The starting design was a 94-residue helical minibinder that lay with its first helix against the target, a transposase IS111A/IS1328/IS1533 N-terminal domain-containing protein. None of the binders here was made or assayed, so every structure and outcome is a prediction.

Target sequence: MKRRIIGIDVGKNGGIVVYDTENNKLLECIKMPPTPKDLLDFLSIYKENSVCYLERVNGMTGQSASASFVFGESYGQLTMGLIACGIPTVTVSPQTWQKTIGLRNTDKLGKTEWKNILKKKAQQLFPYAKVTLATSDALLICEYGRIKEKE

Starting binder: DFDRAFLEARLEFYARQIQDRIEELREIREDREERRRGGSRRQREREERVLRALEEAEEALEEFFRAYPDLYPYSAKARALLAESRRLREELRQ

Predicted complex (target, then binder):
């Protein structure tokens, strides 16, 4: 099992979480770094003995052209950084990691309500972490990775 | 020691986040002073974005020190950057 599990919620409003499987604690729980250089410098700290779990992009349909371009730019910068650092990466759909964590939006709650439920779950799983809307999905994606790496 | 090396690299990363934002703010201030007018809408938006990023970098470094308090006495450069960041933000917000 890799010593470090990295969970990433892509985009400028997302976050990055790093979990240490040997000491069983969060090492990092941060908002997405503001520039591509900052992102690469951060990933470079964790080049070795790491695996990344990244949310698969499913939200591009129905977005404005400019919003889709900005998100695609962020996704490309991230994936190139992961490749440059040699970090093995697994993609996972939101439906899959949410189901694995035990959460499904069966009541068809609105986007904001559902995000707050996800945030509350992240805080329950990581009681000592500073959980924000920017970091909550990254925390849950990281937890999905922890479950999968133990299998 | 392996954990010490990672802690030092992480500290350097967080310190650089602050340092780079301070340098950006200094560039914005110098440009504004040379023009003797307020900045354009684009420049004002850039300044606000950098100020927000600086505040977030300060919070991140403070959280790092809360997690690893034994590093604080040996982190003079990072502490100086944190103090400079706070002073600069206060000046620009007044």
């Amino acid at each position: 099992m890799k010593r470090r599990i990295i969970g990433i919620d892509v985009g400028k409003n997302g976050g990055i979480v790093v979990y240490d499987t040997e000491n069983n604690k969060l090492l990092e729980c941060i908002k997405m770094p503001p520039t591509p250089k900052d992102l690469l410098d951060f990933l470079s700290i964790y080049k070795e003995n790491s695996v990344c779990y990244l949310e698969r992009v499913n939200g591009m349909t129905g977005q404005s052209a400019s919003a889709s371009f900005v998100f695609g730019e962020s996704y490309g910068q991230l994936t190139m950084g992961l490749i440059a650092c040699g970090i093995p990466t697994v993609t996972v759909s939101p439906q899959t990691w949410q189901k694995t964590i035990g959460l499904r939006n069966t009541d068809k709650l609105g986007k904001t309500e559902w995000k707050n439920i996800l945030k509350k779950k992240a805080q329950q799983l990581f009681p000592y972490a500073k959980v924000t809307l920017a970091t909550s999905d990254a925390l849950l994606i990281c937890e999905y990775g922890r479950i999968k790496e133990k299998e | 020691d392996f954990d010490r090396a990672f802690l030092e690299a992480r500290l350097e990363f967080y310190a650089r986040q602050i340092q780079d934002r301070i340098e950006e703010l200094r560039e914005i201030r110098e440009d504004r002073e040379e023009r003797r007018r307020g900045g354009s809408r684009r420049q004002r938006e850039r300044e606000e974005r950098v100020l927000r990023a600086l505040e977030e970098a300060e919070e991140a470094l403070e959280e790092f020190f809360r997690a690893y308090p034994d590093l604080y006495p040996y982190s003079a450069k990072a502490r100086a950057l944190l103090a400079e960041s706070r002073r600069l933000r206060e000046e620009l917000r007044q």

On that first helix, binder F6, A9 and F13 gathered around target I45, with F13 also covering D41 and F42. Binder R10 formed a salt bridge to target E28 and hydrogen bonds to Y46 and the L27 backbone, while binder Y14 hydrogen-bonded to E28. Further along, binder R16 paired with target D41, and binder Q17, D20 and R21 clustered near target D38. From the second helix, binder E56 reached target K31.

In trial 1, Q17M+R86K was predicted to be advantageous. Binder Q17 had hydrogen-bonded to target D38, whereas methionine only brushed D38 and P34, and binder A53 now settled against P34. A flexible, nonpolar side chain may suit the edge of that proline ring. Position 86, on the third helix, made no lasting target contact with either residue, but the swaps came together, so neither could take the credit. This design became the current lead.

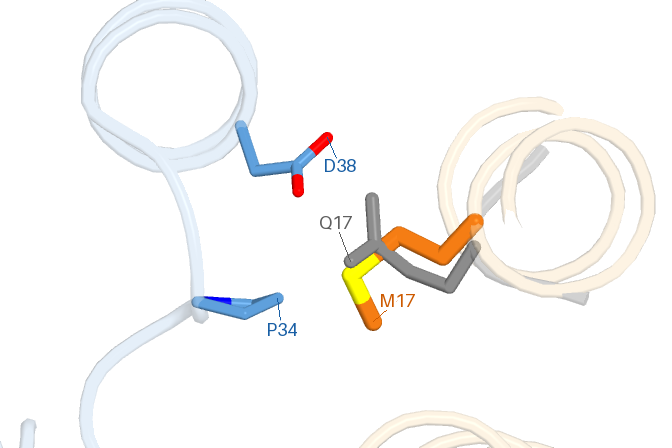
Q17M beside target P34 and D38, with the old side chain gray, the new one orange and target residues blue. In every panel, a dashed line is a polar contact in that particular model; the text follows the consensus of the predictions, so the two can differ.

Trial 2 made the swap A53N, and the predicted effect was positive. Both alanine and asparagine rested against target P34 from the binder's second helix. The larger side chain may have filled the space better, though no new contact appeared to explain the gain. N53 was carried forward.

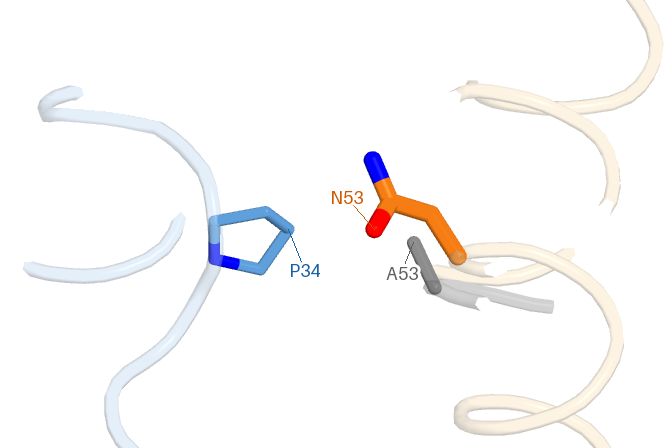
A53N next to target P34.

M17Q+K86R, in trial 3, underperformed badly in silico. The lead's M17 had been nestled against target P34 and D38, and the variant could no longer be placed on the target reliably. These swaps restored the starting sequence except for N53, so the asparagine's benefit apparently depended on M17, K86 or both. Methionine seemed the likelier partner, since it shared P34 with N53.

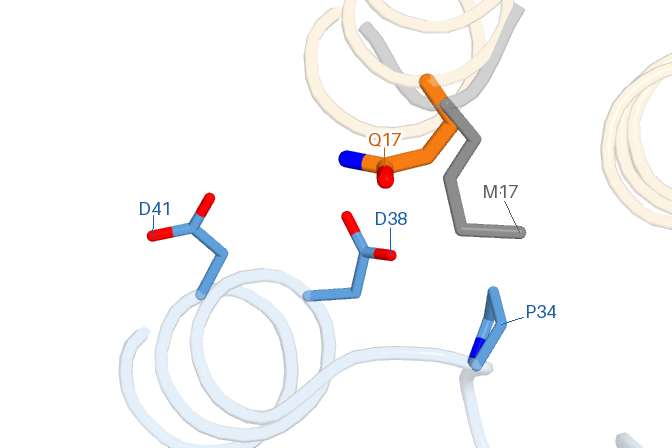
M17Q overlaid on the earlier pose, with target P34, D38 and D41.

Trial 4 tried R16E+N53L, which was predicted to be severely damaging. No dependable binding mode emerged. Binder R16 had bridged to target D41 while sitting near the like-charged K37, so glutamate would relieve one repulsion but put acid against acid at D41. Leucine brought a branched, nonpolar side chain to the spot where N53 met target P34. Either change could have been responsible.

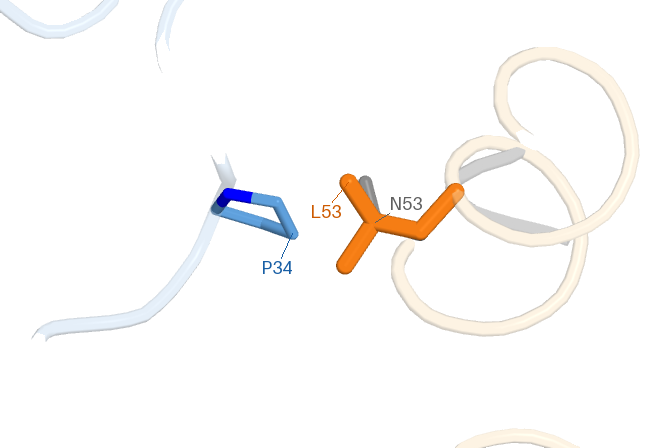
N53L overlaid on the earlier pose, with target P34.

In trial 5, R21V+E63D was predicted to diminish binding sharply. In the lead, binder R21 paired with target D38 and binder E63 with target K130. Valine cannot make a salt bridge, and aspartate keeps its charge but has less reach. Weakening both pairs might explain why the complex became uncertain.

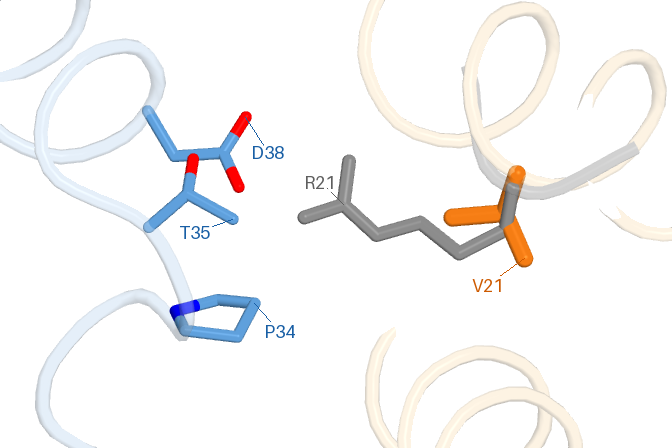
R21V overlaid on the earlier pose, with target P34, T35 and D38.

For M17S+E56W in trial 6, the predicted effect was strongly negative. Serine only grazed target D38 and gave up methionine's contact with P34. Tryptophan traded the salt bridge to target K31 for a hydrogen bond to its backbone and spread over K31, P33 and P34, while binder E59 took over the charge pairing. Binder Y14 also lost touch with target I30. The bulky ring may have shifted the binder, and its new contacts did not make the pair a good trade.

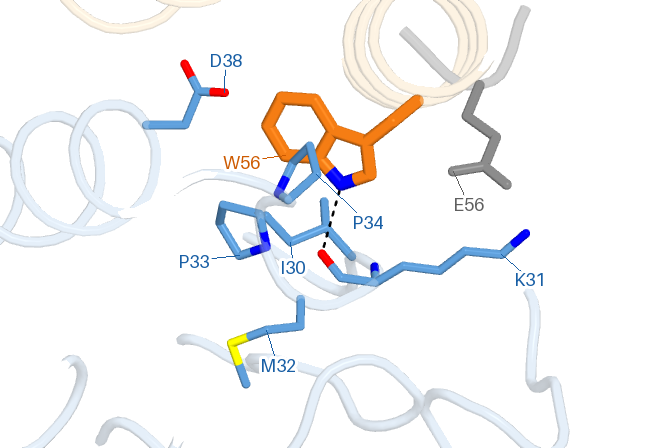
E56W among target I30, K31, M32, P33, P34 and D38.

Trial 7 combined M17I+D20L and fell far short of the current lead in silico, leaving the binder's position unresolved. Isoleucine is nonpolar like methionine, but it branches close to the backbone and might fit differently against target P34 and D38. Leucine removed a binder acid that had sat near the acidic D38. This trial could not separate the two effects.

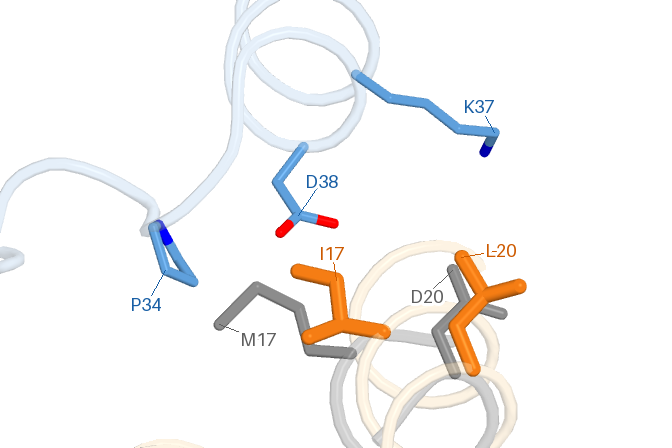
M17I and D20L overlaid on the earlier pose, with target P34, K37 and D38.

R10Y+E56V was predicted to be highly damaging in trial 8. Binder R10 had lain along target L27 and I45 while bonding to E28, Y46 and the L27 backbone. Tyrosine has neither the charge nor the several hydrogen-bond donors that such a network calls for. Valine also removed the binder's salt bridge from position 56 to target K31, and no convincing complex remained.

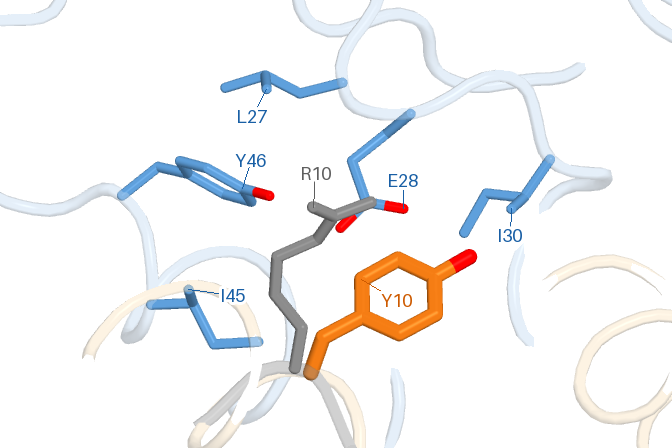
R10Y overlaid on the earlier pose, with target L27, E28, I30, I45 and Y46.

Trial 9, F6L+R16E, underperformed by a wide margin in silico and gave no trustworthy placement. Binder F6 had pressed against target R4 and I45, where leucine would offer less surface and no flat ring. Glutamate again replaced the arginine that paired with target D41. Two large losses involving R16E cast suspicion on it, although it was never tried alone.

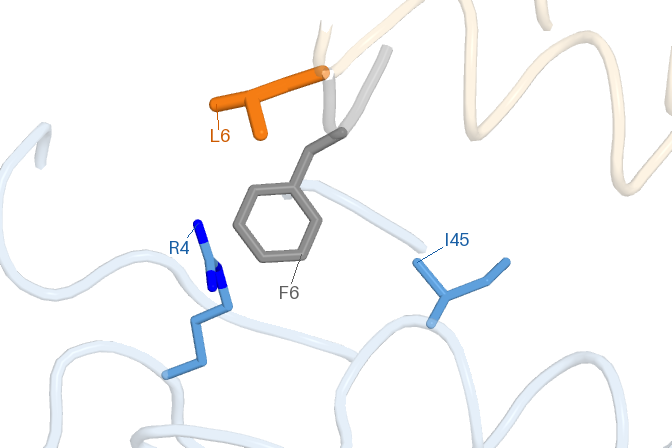
F6L overlaid on the earlier pose, with target R4 and I45.

With A9L+Y14A in trial 10, predicted binding dropped steeply and the docking became unreliable. Binder A9 had just skimmed target I45, so leucine might have filled a gap or crowded the helix. Alanine at 14 removed both the tyrosine's hydrogen bond to target E28 and its contact with I30, leaving nothing long enough to replace them.

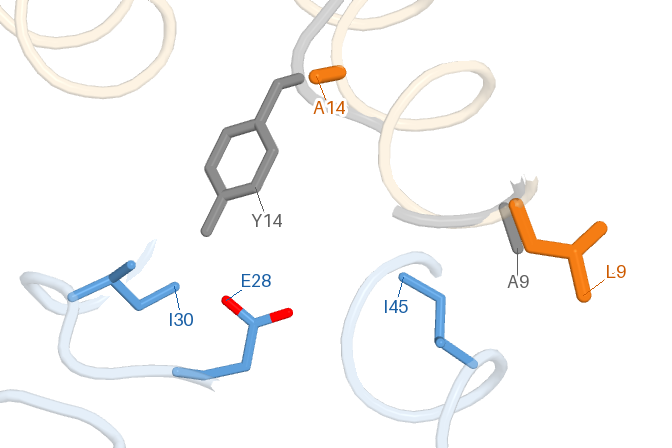
A9L and Y14A overlaid on the earlier pose, with target E28, I30 and I45.

Trial 11 made the swap D20L, which was predicted to be very damaging. The binder lost its well-defined position, even though the aspartate's only evident interaction had been a repulsive one with target D38. The contacts did not explain this, though leucine may be a poor match for the charged surroundings of target K37 and D38. D20L could therefore have accounted for trial 7, leaving M17I unjudged.

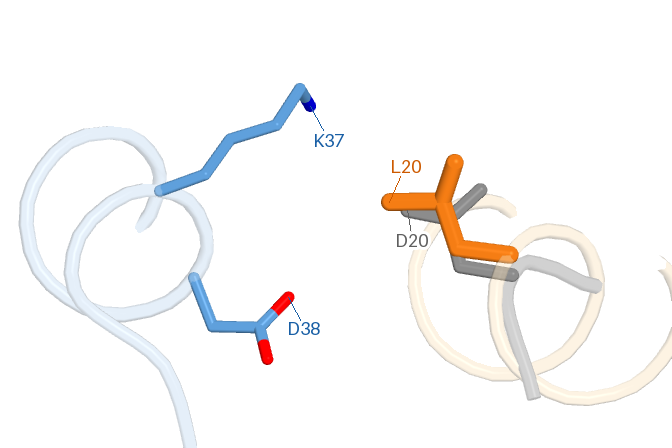
D20L overlaid on the earlier pose, with target K37 and D38.

In trial 12, the predicted effect of F6Y+F13V was heavily negative, with no secure fit to the target. Binder F13 had covered target D38, D41, F42 and I45, a stretch of helix that valine is probably too small to span. Tyrosine kept the ring at binder position 6 but added a hydroxyl near target R4 and I45, at a cost that could not be isolated.

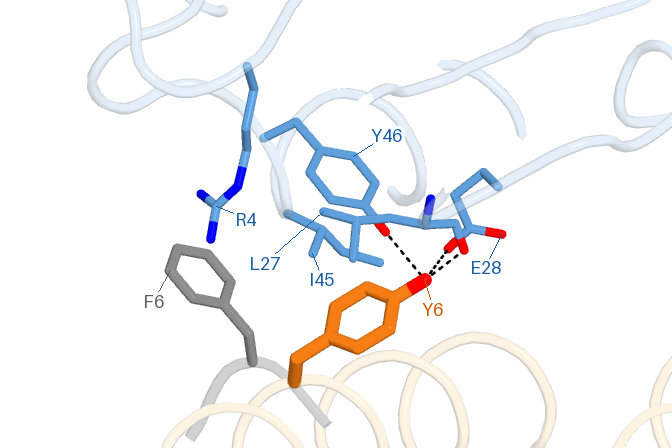
F6Y with target R4, L27, E28, I45 and Y46.

F13L+Y68R, in trial 13, was predicted to diminish binding greatly. Again the complex was poorly defined. Leucine kept binder position 13 nonpolar but lacked the broad aromatic face. Binder Y68, in a loop, had made only glancing contact with target K25 and L27, and arginine would bring a positive charge near that lysine. Together with trial 12, this suggested a need for the F13 ring without proving it.

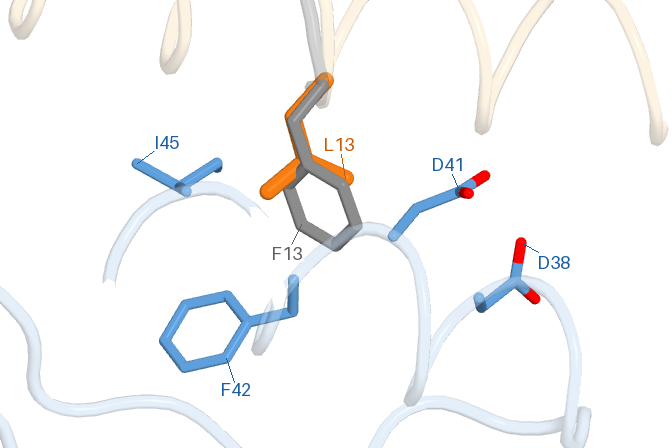
F13L overlaid on the earlier pose, with target D38, D41, F42 and I45.

Trial 14 introduced E63H, which was predicted to be tolerated, with about the same result as the current lead. Histidine gave up the salt bridge to target K130 and lightly touched Y128 and K130. Binder E59 paired with K130 instead, which may have made up the difference. The lead kept E63.

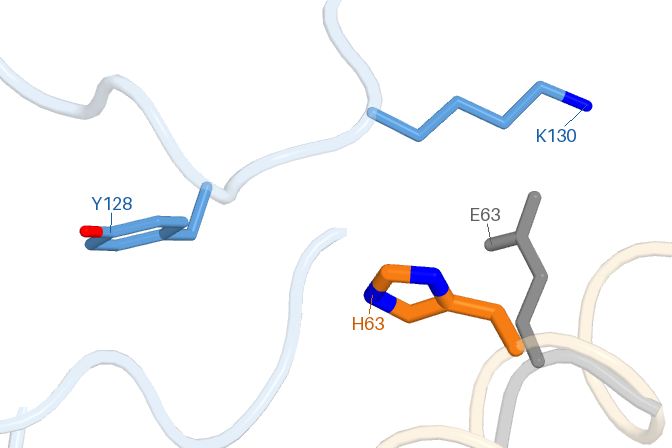
E63H near target Y128 and K130.

In trial 15, Y14R+E56D outperformed the current lead in silico. Arginine turned the tyrosine's hydrogen bond with target E28 into a salt bridge, while letting go of I30. The shorter aspartate kept the bridge to target K31, and binder F2 came to rest against target R3. A second positive charge at E28 is a plausible source of the gain, but neither swap was tested alone. Both were kept.

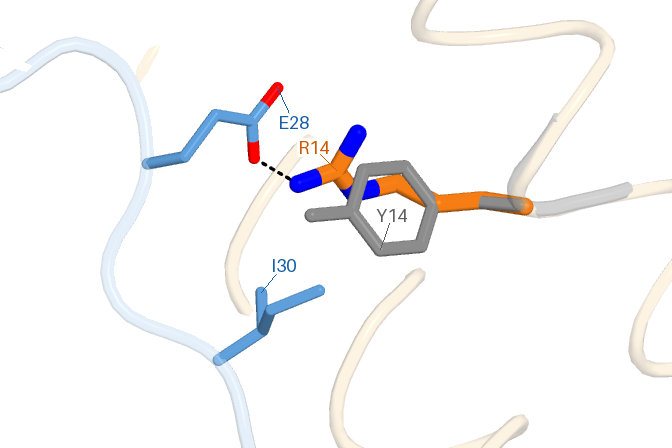
Y14R with target E28 and I30.

The best design overall was Q17M+R86K+A53N+Y14R+E56D, which far outperformed the start in silico and had a confidently modelled interface.

Final binder: DFDRAFLEARLEFRARMIQDRIEELREIREDREERRRGGSRRQREREERVLRNLEDAEEALEEFFRAYPDLYPYSAKARALLAESKRLREELRQ

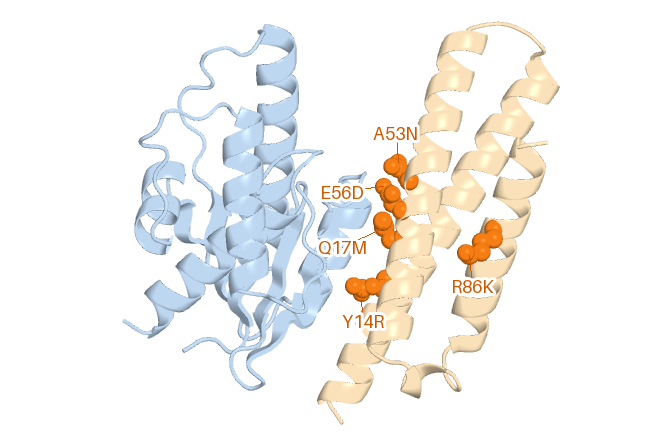
The final complex, with the target pale blue, the binder pale orange and side chains that differ from the start as orange spheres.

For this target, the predictions favor a nonpolar core ringed by matched charges. Phenylalanines at binder positions 6 and 13 cover the patch formed by target L27, F42, I45 and Y46, and binder M17 and N53 together suit target P34. Arginines at binder 10 and 14 meet target E28, and those at 16 and 21 meet D41 and D38. Binder acids face the target's lysines, with D56 at K31, E59 and E63 at K130, and D20, in the final model, at K37. Position 63 also accepts histidine.

The clearest swap to avoid is D20L, despite the apparent repulsion it removes. On the weaker evidence of paired swaps, the predictions also disfavor shrinking F6 or F13, replacing R10 or R21 with uncharged residues, reversing the charge at 16, cutting position 14 to alanine, and putting a small polar residue at 17 or a nonpolar one at 56.